The surface of Peptidase E (from Bacteroidota) that the binder covers is built mostly from β-strands. Like many such surfaces, it mixes hydrophobic side chains, which favor being buried, with charged ones, which need water or a polar partner. The binder is a helical minibinder of 65 residues.

The target sequence: MIKALFFSLWFIFHPVHVTLTSIDYIADSNSLNVFVKMYFDDFLLDMNMLMNDTSGKDISTEDQKSRDIIENYLNSKLLLRVNKKLITGKLNDFVIVDNEVKLNFGYSEVRKPEIISVKNLIMTELYPDQSNLIIIKINEFEEGIKLTSDNTEQILKIK

The starting binder: MSEELEKKAERVLELLKRDVDSLTAEEMRFIMQTVAEIMGGHEKPNKYMVKAARVMLKIEKKQLQ

The two are predicted to dock like this:
């Protein structure tokens, strides 16, 4: 019984360094809605590395400082350009459950995107095998891309 | 991709034919883990795996609210 749990945890924590991101354009509100899912322990390592902090800072859903840290982390690691202009996002919500961080990140005043550049640096300094899966939907345009530590940016032309 | 991973991918596609609201937490975890395992490989996502990831994202976003 417990050995089966250890095998399950091994698959969850050991062989895969992956994040999942969706980017959805909402034309009615001229906004991008972004959702990110990542493992909490990996996030803490990457965040502490970004902040040059080796003491292991705690993150809590009730703490405004935690929200500011996550917001600054994403604005540093997920770099979006719409029509060649870098945009800055705001953290809407986040939860931490079972070693997973799930968050909603929003960008306002996004003019009808014709070119979008996605640069994703999440955990790319931690793991040479990091894979950041990104699903983008802008009106009729829909594409899935995989960014890695060796290829951190892709530019997409929207029809 | 290994034969074992191919069998997992086929099961993911079967699960994704069901109503999103009918999926158990265990089934959703299996889908997520399988998609992540495929994405950790060397291959680009095919359109079926992109569709799987989109359904997963829709489910995960609901849980955030």
């Amino acid at each position: 019984m417990i050995k089966a749990l250890f095998f399950s945890l091994w698959f969850i924590f050991h062989p895969v360094h992956v994040t999942l991101t969706s980017i959805d354009y909402i034309a009615d509100s001229n906004s991008l809605n972004v959702f990110v899912k990542m493992y909490f322990d990996d996030f803490l390592l990457d965040m502490n590395m970004l902040m040059n902090d080796t003491s292991g800072k705690d993150i809590s859903t009730e703490d405004q400082k935690s929200r500011d840290i996550i917001e600054n982390y994403l604005n540093s690691k997920l770099l979006l350009r719409v029509n060649k202009k870098l945009i800055t996002g705001k953290l809407n919500d986040f939860v931490i459950v079972d070693n997973e961080v799930k968050l909603n990140f929003g960008y306002s005043e996004v003019r009808k995107p014709e070119i979008i550049s996605v640069k994703n640096l999440i955990m790319t300094e931690l793991y040479p095998d990091q894979s950041n899966l990104i699903i983008i939907k802008i009106n009729e345009f829909e594409e899935g891309i995989k960014l890695t530590s060796d290829n951190t940016e892709q530019i997409l032309k929207i029809k | 991709m290994s034969e074992e991973l191919e069998k997992k991918a086929e099961r993911v596609l079967e699960l994704l034919k069901r109503d999103v609201d009918s999926l158990t937490a265990e089934e959703m975890r299996f889908i997520m883990q399988t998609v992540a395992e495929i994405m950790g490989g060397h291959e680009k996502p095919n359109k079926y795996m992109v569709k799987a990831a989109r359904v997963m994202l829709k489910i995960e976003k609901k849980q955030l609210q």

All structures and outcomes here come from computation, and no affinity is measured. Each variant is made from the best design so far, called the parent, and compared with it. Substitutions always refer to the binder.

The first variant pairs M32K in helix 2 with Q63L in helix 3, which seems to hurt predicted binding. One substitution puts a charge in place of a hydrophobic side chain, and the other removes a polar amide. Neither the starting design nor this variant is placed reliably on the target, so no contact can be blamed. The starting design remains the parent.

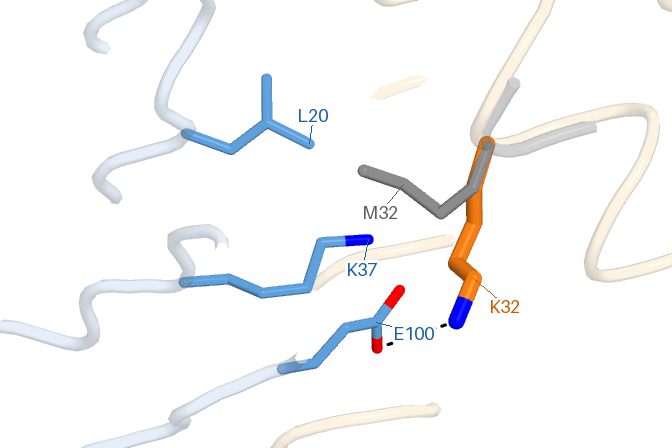
M32K near target Leu20, Lys37 and Glu100, with the old side chain in gray, the new one in orange and target residues in blue. The close-ups each come from a single predicted structure, whose polar contacts are dashed; the text follows the consensus of the predictions, so the two can differ.

For G41I, the predicted consequence for complex formation is a loss. A bulky, β-branched residue in helix 2 restricts the backbone far more than glycine does. That might matter for the fold, but the docking is too uncertain to tell.

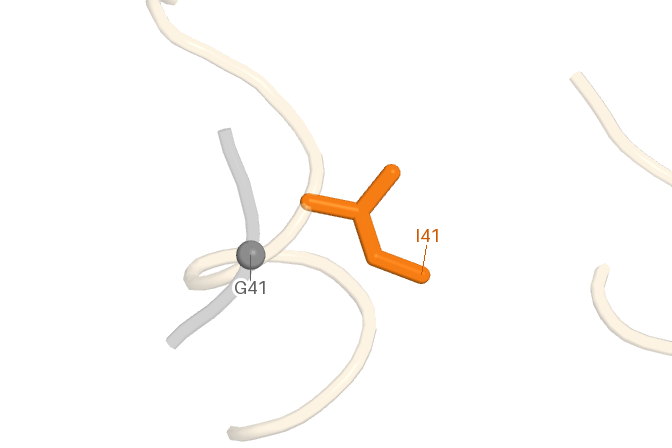
G41I, with no target residue close enough to draw.

With E43R and L64H, the modelled association with the target is weaker than in the parent. A loop charge is reversed, and a leucine in helix 3 becomes more polar. Without a settled binding mode, neither effect can be traced.

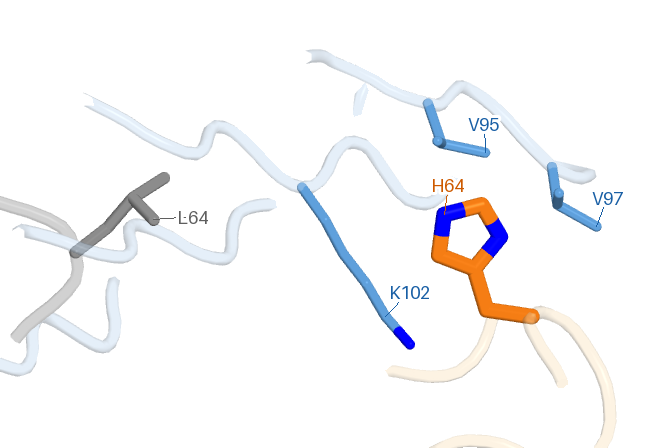
L64H near target Val95, Val97 and Lys102, with the old binder laid onto the new pose.

The variant with V35L and R54Y, set against the parent, is a weaker predicted binder. Helix 2 gains a slightly larger side chain, while helix 3 trades a positive charge for an aromatic ring. The binder's placement is still unresolved, and both are dropped.

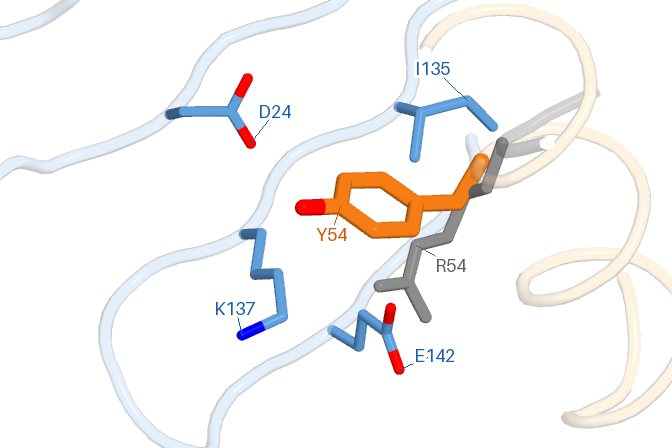
R54Y near target Asp24, Ile135, Lys137 and Glu142.

Taken alone, E60D is expected to bind about as tightly as the parent. It shortens an acidic side chain in helix 3 by one methylene and keeps the charge. The complex stays poorly defined, and the substitution is not adopted here.

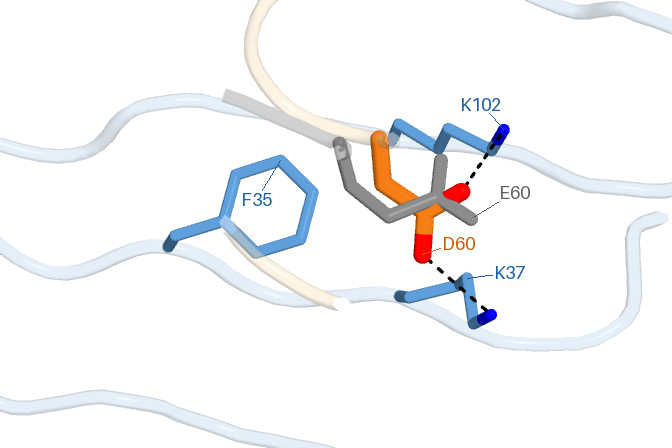
E60D near target Phe35, Lys37 and Lys102.

Binding is next computed for E37Y with K61Y, which hurt it. Charged residues in helices 2 and 3 both give way to tyrosine. Aromatic rings can bury a great deal of surface, but these bring no dependable docking and are not kept.

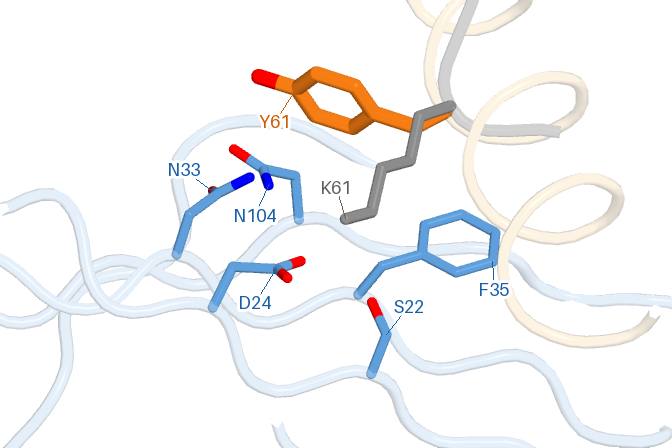
K61Y near target Ser22, Asp24, Asn33, Phe35 and Asn104.

Q33E seems to matter little for predicted binding. It adds a negative charge to helix 2 with almost no change in shape. There are still no trustworthy contacts to interpret, and the parent stands.

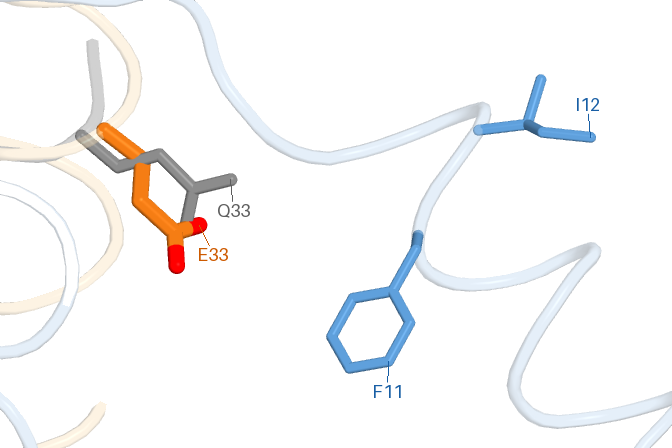
Q33E near target Phe11 and Ile12.

The computed effect of M39T on complex formation is a loss. Threonine is shorter and more polar than methionine and less comfortable in a helix. Any of these could count against it in helix 2, but the uncertain placement leaves the cause open.

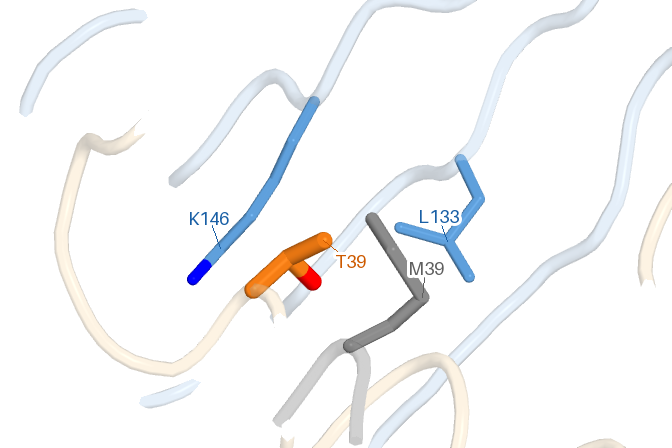
M39T near target Leu133 and Lys146.

With L57A and L64F, the predicted hold on the target is weaker than the parent's. One leucine of helix 3 shrinks and another becomes aromatic. The binder again finds no definite position, and the starting design stays the parent.

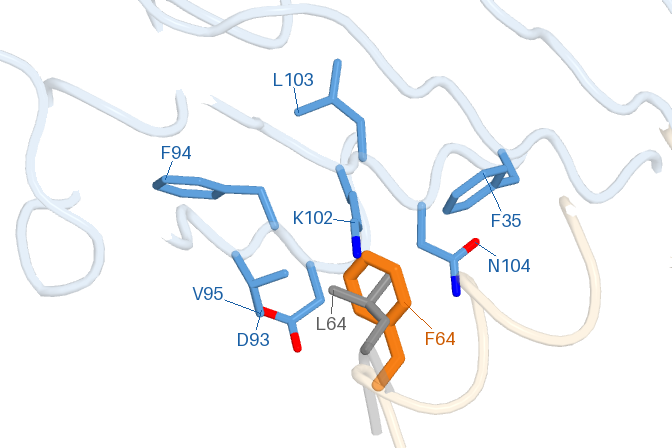
L64F near target Phe35, Asp93, Phe94, Val95, Lys102, Leu103 and Asn104.

The variant with A25K and L57V, compared with the parent, is a stronger predicted binder. For the first time, the model places the binder with confidence. Binder Lys25, in helix 2, forms a salt bridge with Asp98 in a target loop. Binder Val57, in helix 3, rests against target Leu20, Ser22 and Phe35. A charge pair and a compact hydrophobic contact could each help to fix the orientation, and this comparison cannot divide the credit. Both enter the new parent.

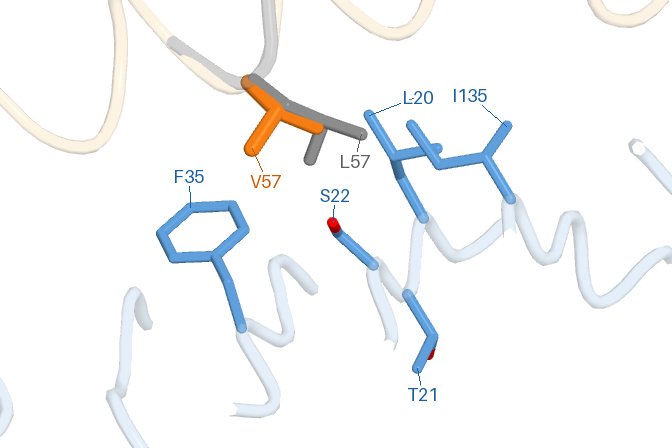
L57V near target Leu20, Thr21, Ser22, Phe35 and Ile135.

Taken together, E26A and K61R may well bind as tightly as the parent in the prediction. Position 26, in helix 2, has no lasting contact with the target in either form. Binder Arg61 keeps the lysine's contact with target Phe35 and adds a salt bridge to Asp24 and a hydrogen bond to Asn104. Exposed polar pairs compete with water, which may be why they bring no clear gain. Neither substitution is kept.

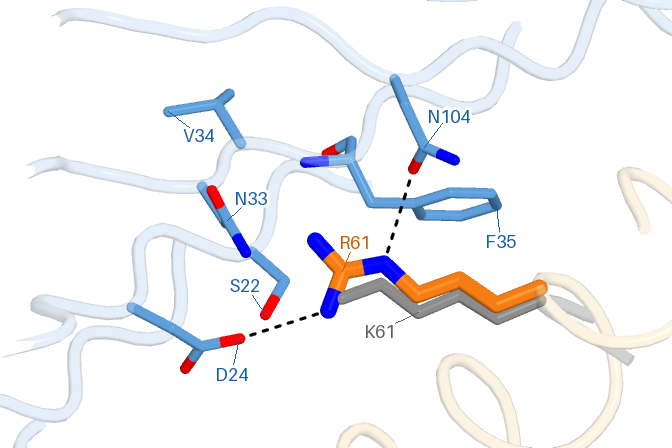
K61R near target Ser22, Asp24, Asn33, Val34, Phe35 and Asn104.

E60D is evaluated again, now in the docked parent, and it helps predicted binding. Like the glutamate, binder Asp60 lies against target Phe35, forms salt bridges with Lys37 and Lys102, and sits near the like charge of Glu100. The contacts therefore do not explain the gain, though a shorter side chain may give up less freedom on binding. Asp60 is carried forward. Note that a substitution can look neutral in one background and useful in another.

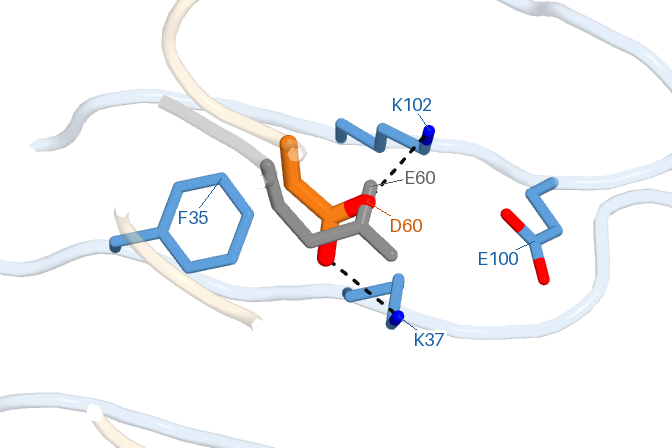
E60D near target Phe35, Lys37, Glu100 and Lys102.

Q33N with K61D seems to hurt modelled binding. Binder position 33 loses a glancing contact with target Phe11. Binder Asp61 makes a hydrogen bond to target Asn104 but gives up the lysine's contact with Phe35. Lysine and arginine both have long aliphatic stems that can lie against a ring, and aspartate does not. This is a plausible cause, although Q33N may contribute. The parent is unchanged.

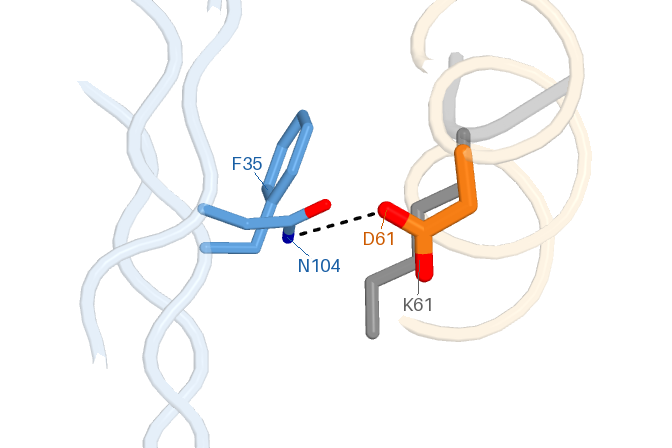
K61D near target Phe35 and Asn104.

For V57L, the predicted result for complex formation is a loss. Leucine meets the same target residues as valine, Leu20, Ser22 and Phe35, and binder Lys61 even gains a hydrogen bond to Ser22 and a salt bridge with Asp24. The contacts give no clear reason, but the longer side chain may fit less well. This reversion isolates position 57 and supports keeping valine.

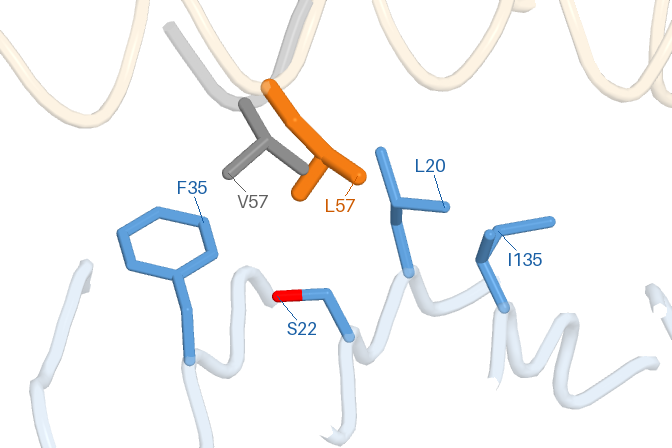
V57L near target Leu20, Ser22, Phe35 and Ile135.

With G40M and V50I, the computed association is stronger than in the parent. Position 40, in helix 2, only brushes target Ser131 and Lys146 before and after. Binder Ile50, in helix 3, keeps the valine's contact with target Ile135 and extends to Gly144, where the absence of a side chain leaves room to approach the strand. Better packing may explain the gain, but so may methionine's greater preference for a helix. Both are carried forward.

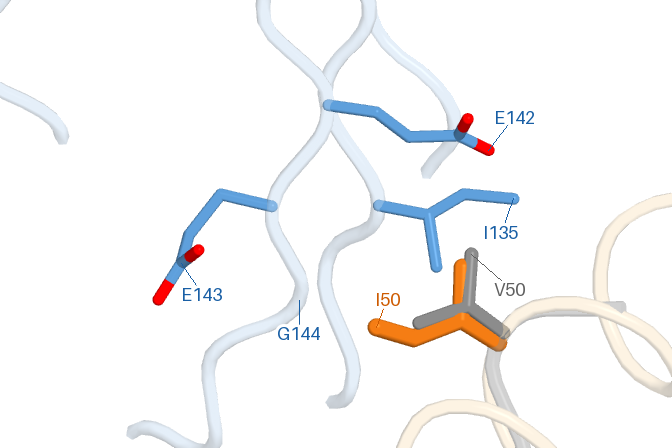
V50I near target Ile135, Glu142, Glu143 and Gly144.

The V57T variant, set against the parent, is a weaker predicted binder. Threonine has nearly the shape of valine, with a hydroxyl in place of a methyl group. It retains target Phe35 but loses Leu20 and Ser22. Together with the leucine result, this suggests a site that prefers a side chain both compact and nonpolar. Val57 stays.

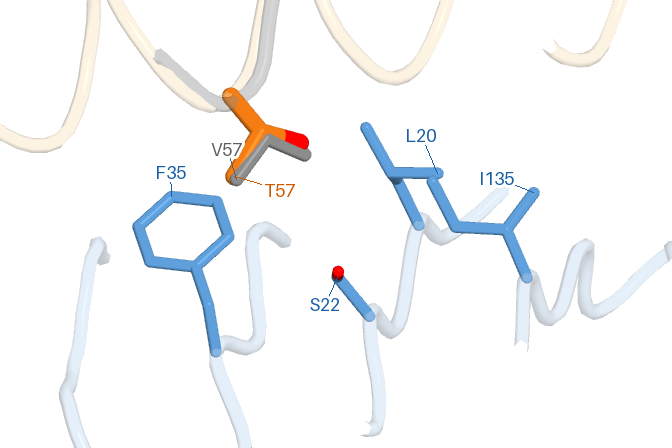
V57T near target Leu20, Ser22, Phe35 and Ile135.

On its own, Y48F may well bind more tightly than the parent, according to the model. Neither ring at this helix 3 position makes a persistent contact with the target, so the interface offers no explanation. Removing the hydroxyl may act through the binder's own packing. Phe48 joins the parent.

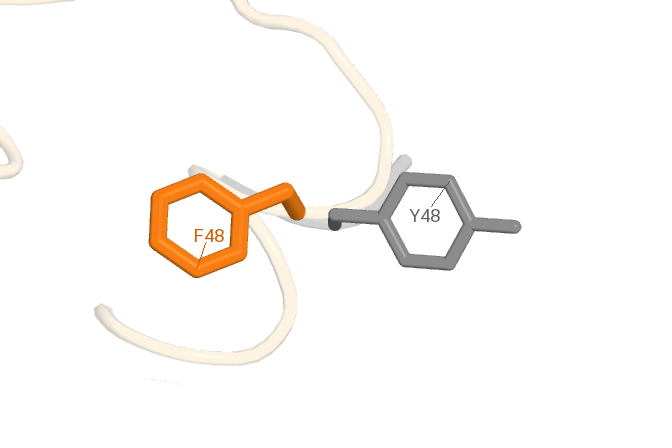
Y48F, with no target residue close enough to draw.

Binding is then computed for M39I, which helps it. The binder's methionine touches target Val18, Ser131, Leu133 and Lys146. Isoleucine keeps only the contact with Lys146, including the backbone hydrogen bond, so the gain does not come from touching more of the target. A stiffer hydrophobic side chain may steady this part of helix 2. Threonine is also β-branched but polar, and it fared worse, albeit in an undocked background. Ile39 is carried forward.

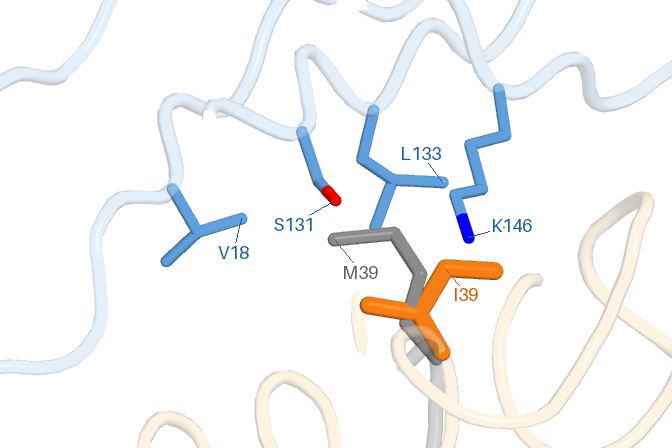
M39I near target Val18, Ser131, Leu133 and Lys146.

H42F with Q63E seems to hurt predicted binding. Binder position 42, in a loop, keeps its backbone hydrogen bond to target Lys146. Position 63 trades a hydrogen bond to target Lys102 for close contact and a salt bridge with it. The contacts do not account for the loss. The new charge might compete with binder Asp60 for that lysine, or phenylalanine might suit the loop poorly. Neither is kept.

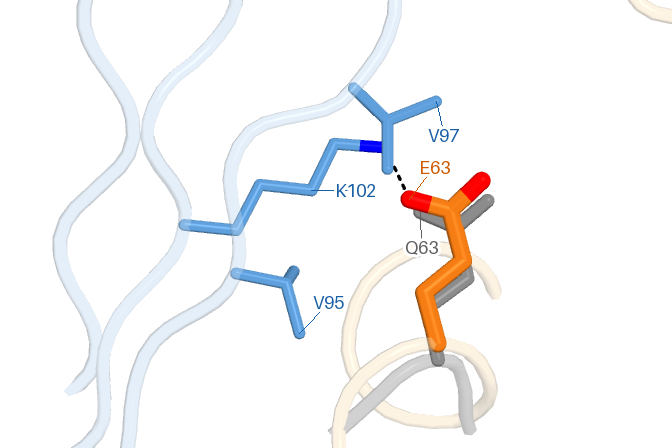
Q63E near target Val95, Val97 and Lys102.

The best design overall is therefore the M39I variant, which also carries A25K, G40M, Y48F, V50I, L57V and E60D. Its interface is modelled with confidence, and its predicted binding is far better than that of the starting design.

Its sequence: MSEELEKKAERVLELLKRDVDSLTKEEMRFIMQTVAEIIMGHEKPNKFMIKAARVMVKIDKKQLQ

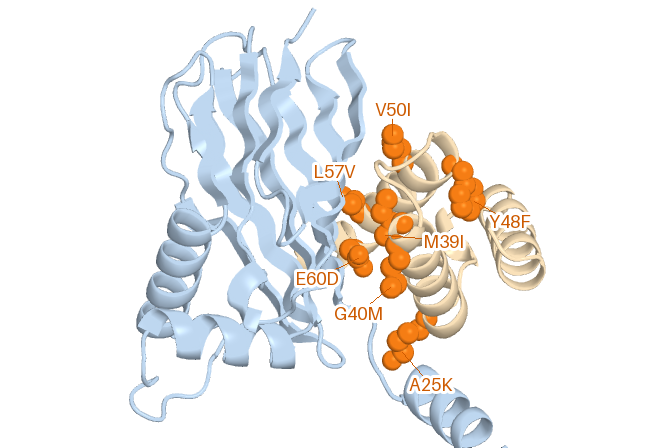
The whole final complex, with the target in pale blue, the binder in pale orange and the side chains that differ from the start as orange spheres.

What the predictions favor against this target is a helix that lays nonpolar side chains along the strands. In binder helix 3, Ile50 and Ala53 cover target Ile135, Ala53 and Val57 meet Leu20, and Val57, Leu64 and the stem of Lys61 gather around Phe35. Position 57 has the clearest preference, for valine over both the longer leucine and the polar threonine. Helix 2 adds hydrophobic contact with target Val16 and Val18 through Met32, Ala36 and Met40. In the loop, binder Pro45 rests on target Leu133, Gly144 and Ile145, while backbone hydrogen bonds link binder Ile39 and His42 to target Lys146.

Around these contacts, the models favor complementary charges. Binder Lys25 pairs with target Asp98, Lys44 with Glu143, and Arg54 with Asp24 and Glu142, although none is tested alone. At position 60 a short acid is preferred, facing target Lys37 and Lys102, with neutral binder Gln63 alongside. The predictions argue against enlarging position 57 or making it polar and, more tentatively, against a short acid at 61 or a further acid at 63. They also warn against adding salt bridges for their own sake, since several variants gain one with no improvement in predicted binding.